User: What is the target, and where does the binder sit on it?

Model: The target is a HigA family antidote protein from Pseudomonadota, the antitoxin of a toxin-antitoxin pair. The site is a largely helical patch of hydrophobic side chains bordered by charged ones. All structures and binding outcomes here are computed, not measured.

User: These are the sequences, and every substitution is in the 93-residue minibinder.

Target: MRTLGYVTPGDVLREEFLEPLAISGRQLARDIGVAPNRISQLLKGERSVTAETALLLAKRFETSPEFWLNLQNSHDLEKARDKLSASGLSFPEWGPHSSVL

Starting binder: PKELLDVELGDRRFVLEEDENGEVIAIIYKKGKPPKVFKASLSEEKKKLFEKLVERFKKELEEGKNPEEVFDYRSLLRLQVVFGADEDELPLQ

Modelled complex:
């Protein structure tokens, strides 16, 4: 089972949308009007989701734009937490809840 | 209505159904509270994603996974996609 903190937005895009729908990255690039390299880099985890990309994906797949931006934020926070924790820092639980999303 | 999934999750019960019009229904029962009901007419693409999601849930439960592990953060994302719910409207909260 893959941990939640290391799932990139590209992993979600590949595994939950492109693969089940049999859509290639190239087809997605055509559908939303971006260069294929932008989709390739996103799927590889080499490119972050911007507000523009979040809007395009939201329109294409009938999600909210926040769905994509929240994935990016969650990934970034967990990656930073792991890096800082490996250097000896600890962190409290933030806010009033500890449940997912 | 056709029942697709019916699972106990601690003090909650999660049910997925499809009615005669092809609309999908999620029902969340929580002890001491009225059930929360989410209903959606799905596009052809979202219906395909929903069917894959139900198939995954059934497979993981059949493999003996704990329901709490099956209905994790990733599963909540999948449900959010299907029902178009915001974070604060997630069907499993």
């Amino acid at each position: 089972m893959r941990t939640l903190g290391y799932v990139t937005p590209g992993d979600v895009l590949r595994e939950e949308f492109l693969e089940p729908l049999a859509i290639s990255g190239r087809q997605l690039a055509r559908d939303i009007g971006v260069a294929p390299n932008r989709i390739s880099q996103l799927l590889k985890g080499e490119r972050s989701v911007t507000a523009e990309t979040a809007l395009l994906l939201a329109k294409r797949f009938e999600t909210s734009p926040e769905f994509w931006l929240n994935l990016q934020n969650s990934h970034d926070l967990e990656k930073a937490r792991d890096k800082l924790s490996a250097s000896g820092l600890s962190f409290p639980e933030w806010g009033p809840h500890s449940s997912v999303l | 209505p056709k029942e697709l999934l019916d699972v106990e999750l601690g003090d909650r019960r999660f049910v997925l159904e499809e009615d005669e019009n092809g609309e999908v229904i999620a029902i969340i029962y929580k002890k001491g509270k009225p059930p929360k009901v989410f209903k959606a007419s799905l596009s052809e693409e979202k219906k395909k994603l929903f069917e894959k999601l139900v198939e995954r849930f059934k497979k993981e439960l059949e493999e003996g996974k704990n329901p709490e592990e099956v209905f994790d953060y990733r599963s909540l994302l999948r449900l959010q996609v299907v029902f178009g719910a915001d974070e604060d409207e997630l069907p499993l909260q």

The first step combines Leu49Phe and Arg78Asn. Leu49, in the binder's first helix, packs against target Phe17, Pro20 and Leu21. Arg78, in the second, forms a salt bridge with target Glu16. What happens?

Model: The modelled interface deteriorates sharply, and no reliable pose emerges. Phenylalanine may fit the leucine's spot poorly, while short, neutral asparagine cannot form a salt bridge. The starting binder remains the working design.

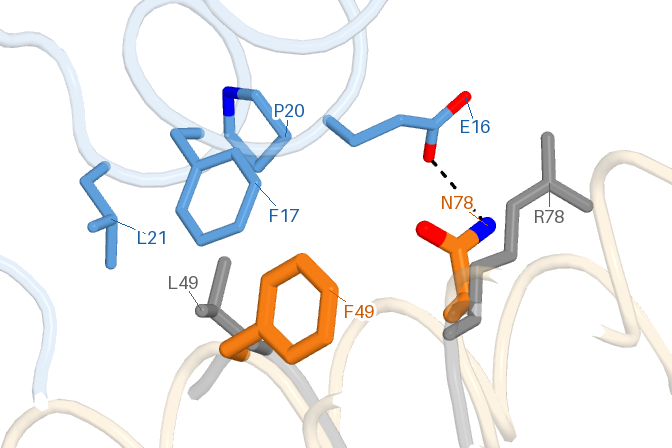
Leu49Phe and Arg78Asn near target Glu16, Phe17, Pro20 and Leu21, with old side chains gray, new ones orange and target residues blue. Throughout, dashed lines are the polar contacts of just the one model drawn; a bond that most other predictions lack is treated as absent in the text.

User: Next come Val81Met and Leu90Asn. Val81, in the second helix, touches target Phe67, while Leu90 is in a loop with no lasting target contact.

Model: The modelled interface deteriorates, so neither is kept. Met81 reaches target Phe17 as well as Phe67, Asn90 makes no steady contact, and binder Arg74 stops packing on target Glu16. These small differences do not clearly explain the decline.

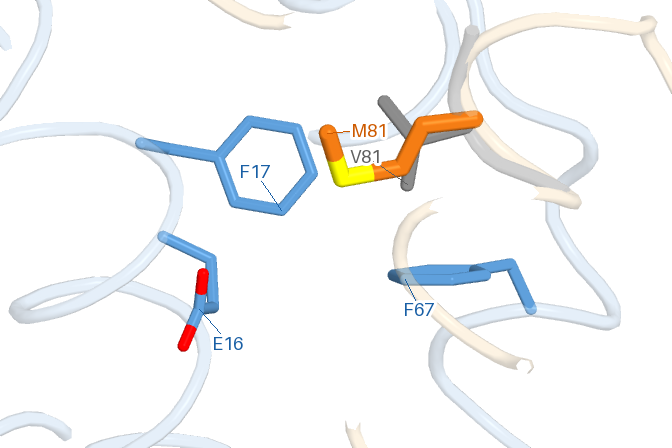
Val81Met with target Glu16, Phe17 and Phe67.

User: What about Leu49Phe with Arg78Lys and Gln80Ala? Leu49 and Arg78 start with the same partners as before, and Gln80 only grazes target Phe67.

Model: Again the modelled interface deteriorates severely, with no trustworthy pose. Lysine preserves the positive charge, so suspicion falls on the recurring Phe49, though it is not tested alone.

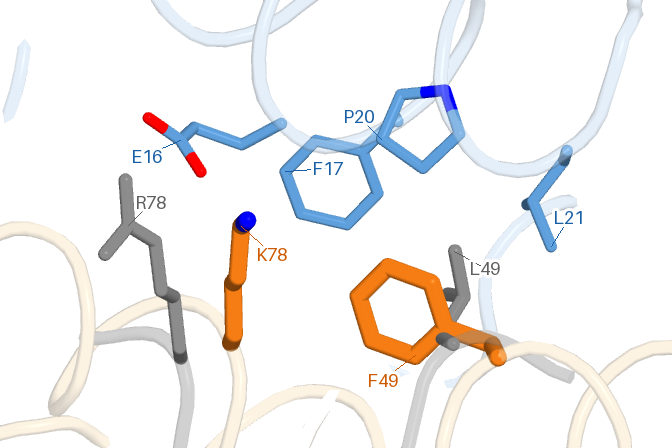
Leu49Phe and Arg78Lys beside target Glu16, Phe17, Pro20 and Leu21.

User: Now Glu45Tyr and Leu77Phe. Glu45, in the first helix, touches target Leu21 and pairs with Arg60. Leu77, in the second, rests on target Phe67 and Leu71.

Model: This pair makes the modelled interface deteriorate greatly, leaving the binder's placement uncertain. Tyrosine gives up the charge that complements target Arg60, and a rigid ring may not fit where Leu77 sits. Either could be responsible.

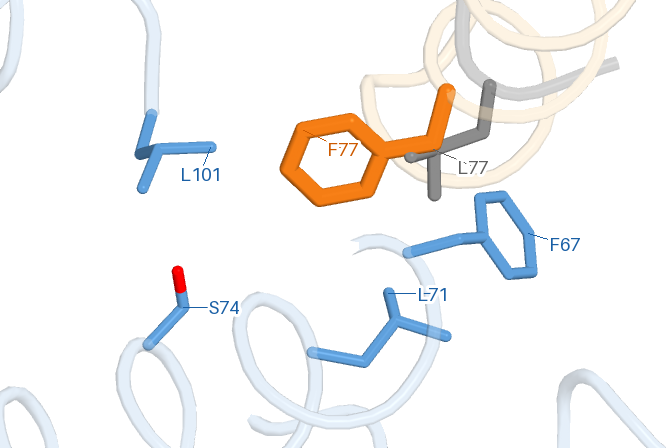
Leu77Phe near target Phe67 and Leu71.

User: And Lys48Glu, Asp72Asn and Glu87Pro? Lys48, in the first helix, lies against target Leu21. The other two are loop residues without steady target contacts.

Model: The modelled interface deteriorates, and the set is dropped. Glu48 still lies against target Leu21, Asn72 gains no partner, and Pro87 only brushes target Phe67 and Asn70. The contacts offer no clear cause.

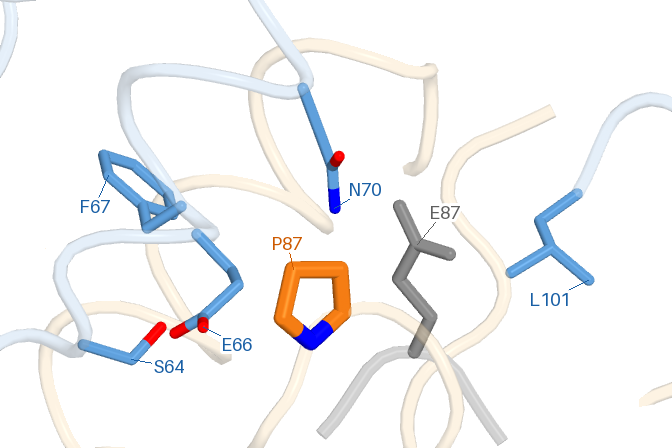
Glu87Pro with target Phe67 and Asn70.

User: Suppose Lys48Glu comes with Leu53Trp instead. Lys48 touches target Leu21, and Leu53, further along that helix, has no steady partner.

Model: The modelled interface improves, and both substitutions enter the working design. Glu48 keeps the contact with target Leu21. Trp53 packs on target Glu16 and hydrogen bonds to its backbone and side chain, while binder Arg74 and Arg78 stop packing there. Tryptophan's reach and ring NH plausibly explain the gain, although its effect is not isolated.

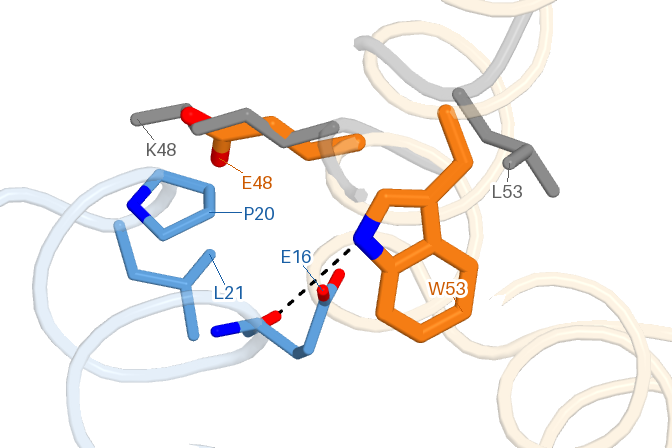
Lys48Glu and Leu53Trp beside target Glu16, Pro20 and Leu21.

User: From there, what do Glu48Gln, Arg78Lys and Gln80Glu do? Glu48 touches target Leu21, Arg78 pairs with Glu16, and Gln80 skims Phe67.

Model: The modelled interface is essentially unchanged, so the working design stays. In a shifted pose, Gln48 still touches target Leu21, Lys78 keeps the salt bridge, and Glu80 has no steady contact. Binder Trp53 loses its hydrogen bond to the target's Glu16 side chain but gains packing on Phe17. Lysine seems an adequate source of charge at 78.

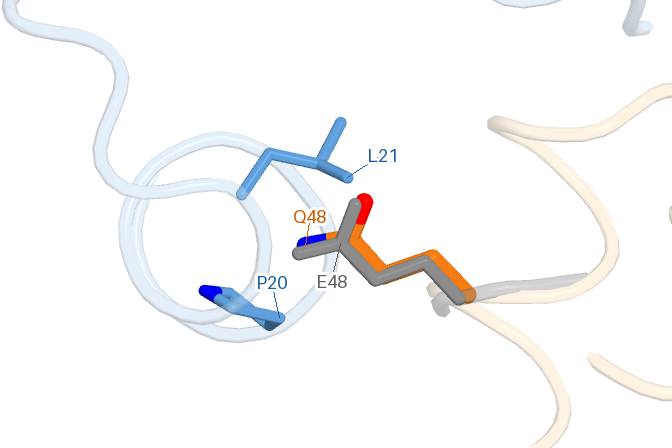
Glu48Gln near target Pro20 and Leu21.

User: Then Lys46Arg and Trp53His. Lys46, in the first helix, packs on target Glu62 and hydrogen bonds to its backbone. Trp53 has its packing and hydrogen bonds with target Glu16.

Model: The modelled interface deteriorates markedly, and the pose moves. Arg46 keeps the lysine's contacts, while His53 retains the packing and backbone bond but misses the side-chain bond. The previous step loses that bond at no apparent cost, so the contacts hardly explain so large a decline.

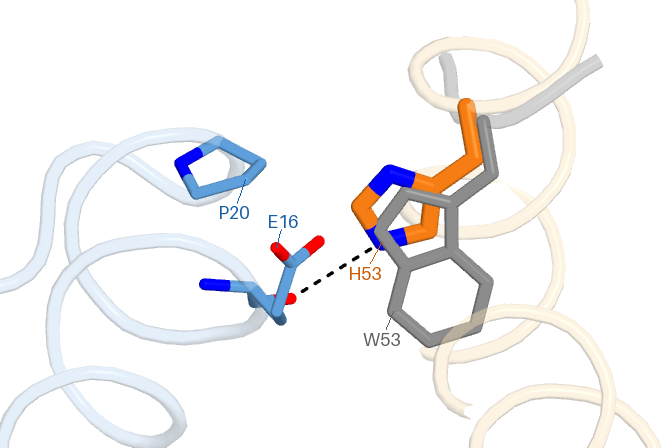
Trp53His with target Glu16 and Pro20.

User: How about Lys46Thr, Leu49Val and Lys52Glu, all in the first helix? Lys46 holds target Glu62, Leu49 meets Phe17, Pro20 and Leu21, and Lys52 packs on Pro20 and bonds to its backbone.

Model: No dependable pose is found, and the modelled interface deteriorates drastically. Threonine and valine may be too short, and their beta branching suits helices poorly. Glutamate also cannot donate lysine's hydrogen bond.

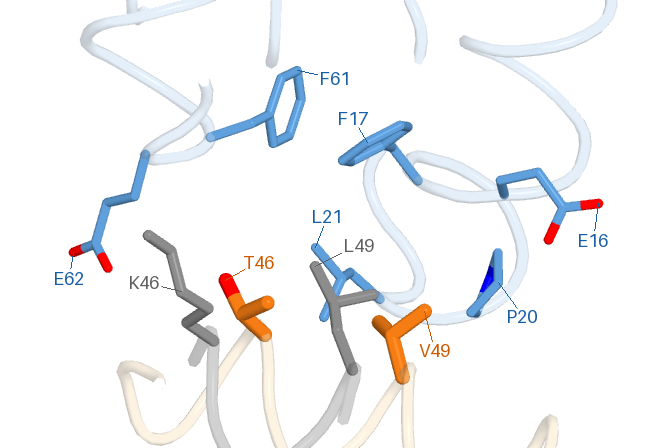
Leu49Val and Lys46Thr near target Phe17, Pro20, Leu21 and Glu62.

User: Consider Lys52Arg, Arg74Leu and Val81Ser. Lys52 engages target Pro20, Arg74 in the second helix forms salt bridges with Glu15 and Glu16, and Val81 now sits against Phe17, Thr63 and Phe67.

Model: Here the modelled interface deteriorates steeply as the pose shifts. Arg52 keeps only its packing, Leu74 trades the salt bridges for contact with target Val12, and Ser81 loses target Phe17. Binder Trp53 also moves its packing from target Glu16 to Phe17. Lost charge pairing and thinner hydrophobic cover probably both contribute.

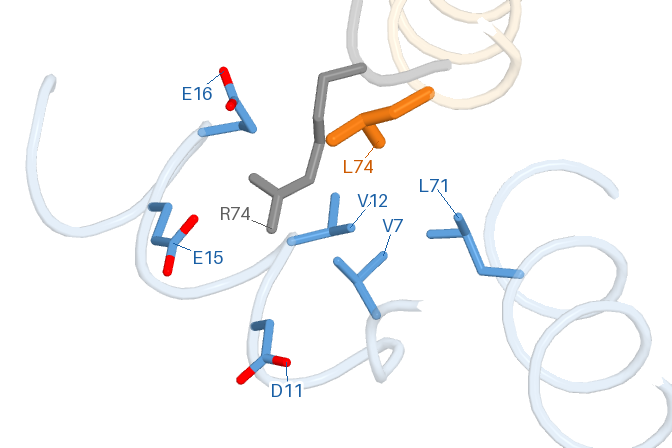
Arg74Leu with target Val12, Glu15 and Glu16.

User: What follows from Glu48Ala and Tyr73Arg? Glu48 touches target Leu21, and Tyr73, in the second helix, currently packs on target Val7.

Model: The modelled interface holds about level, and neither is adopted. Ala48 has no steady contact, Arg73 reaches target Leu101 instead, and binder Arg74 regains packing on target Glu16. Both positions appear tolerant, unless the effects cancel.

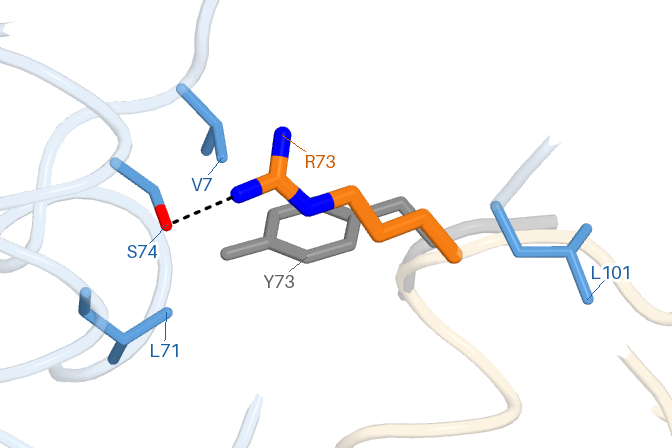
Tyr73Arg near target Val7 and Leu101.

User: And Glu48Phe with Arg74Thr? Glu48 starts against target Leu21, and Arg74 pairs with target Glu15 and Glu16.

Model: With these, the modelled interface deteriorates. Phe48 still touches target Leu21, but Thr74 scarcely reaches Glu16. Since position 48 accepts other residues, the missing salt bridges are the likelier cause.

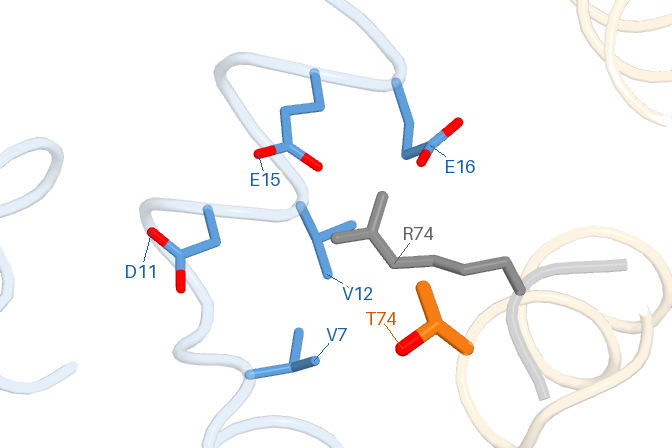
Arg74Thr beside target Glu15 and Glu16.

User: Take Tyr73Val, Arg74Asn and Val81Arg. Tyr73 touches target Val7, Arg74 pairs with Glu15 and Glu16, and Val81 contacts Phe17, Thr63 and Phe67.

Model: The modelled interface deteriorates heavily, without a credible pose. Asparagine removes the charge facing the target's glutamates, and Arg81 would bring a charge among aromatic rings. Both are plausible penalties.

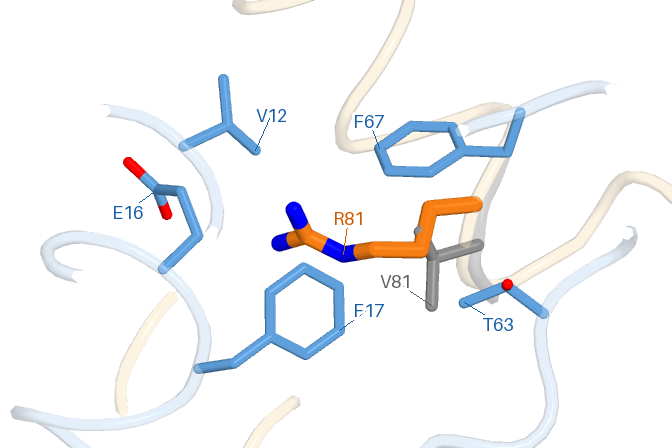
Val81Arg with target Phe17, Thr63 and Phe67.

User: What of Glu45Lys, Lys46Arg and Leu49Ile? Glu45 contacts target Leu21 and Arg60, Lys46 holds Glu62, and Leu49 packs on Phe17, Pro20 and Leu21.

Model: The binder has no convincing placement, and the modelled interface deteriorates substantially. Lys45 would be expected to repel target Arg60, and isoleucine branches differently from leucine. The blame cannot be divided among the three.

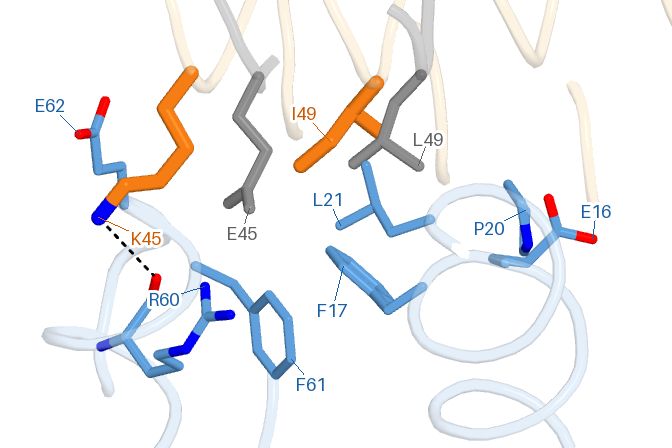
Leu49Ile and Glu45Lys near target Phe17, Pro20, Leu21 and Arg60.

User: Next are Ser43Met and Leu77Met. Ser43, in the loop before the first helix, hydrogen bonds to target Glu62. Leu77 packs on target Phe67 and Leu71.

Model: The modelled interface deteriorates by a wide margin, and the pose is unresolved. Methionine lacks serine's hydroxyl, and at 77 it may reproduce leucine's branched shape poorly.

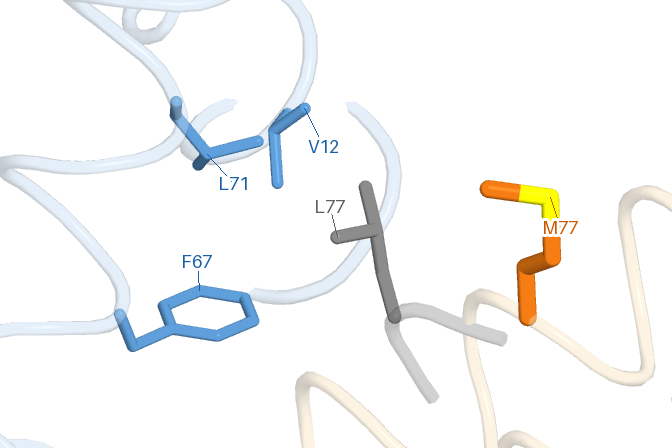
Leu77Met, laid onto the earlier design's pose, with target Val12, Phe67 and Leu71.

User: What about Leu76Ser and Val82Asn in the second helix, with Pro91Asp in a loop? None of the old residues steadily touches the target.

Model: The modelled interface improves, and all three join the working design. The new residues make no steady target contacts either. However, binder Tyr73 gains target Thr3, Arg74 packs on Glu16, and Leu77 gains Val12, while Trp53 loses its contacts with Glu16. The effect seems indirect, perhaps a subtle resettling of the second helix.

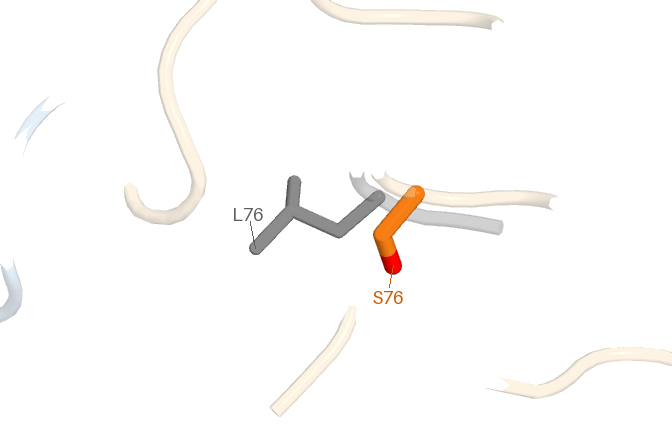
Leu76Ser, with no target residue close enough to be drawn.

User: Which design is best overall?

Model: The one carrying Lys48Glu, Leu53Trp, Leu76Ser, Val82Asn and Pro91Asp. Its modelled interface is confidently placed and greatly improved over the start.

Final binder: PKELLDVELGDRRFVLEEDENGEVIAIIYKKGKPPKVFKASLSEEKKELFEKWVERFKKELEEGKNPEEVFDYRSSLRLQVNFGADEDELDLQ

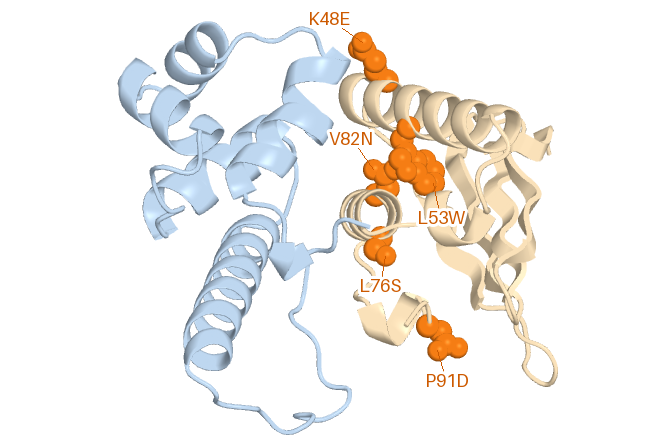
The final complex, with the target pale blue, the binder pale orange and side chains that differ from the start as orange spheres.

User: So what does this target want from a binder?

Model: The predictions favor compact hydrophobic side chains at the center. Binder Leu49 covers target Phe17, Pro20 and Leu21, Leu77 meets Leu4, Val12, Phe67 and Leu71, and Val81 rests on Thr63 and Phe67.

Around them, the predictions favor complementary polar groups: binder Ser43 and Lys46 for target Glu62, Glu45 for Arg60, and Lys52 against Pro20. Long, positive side chains suit target Glu16, which ends up pairing with binder Arg56 and Arg78 and packing against Arg74. Lysine appears acceptable at 78, and binder positions 48 and 73 look more permissive. Trp53 accompanies a gain, though its contacts do not persist.

The predictions argue against reshaping either central leucine, putting charge at 81, or removing it at 45 or 74. Because substitutions always come in groups, these are recurring patterns, not proven effects of single residues.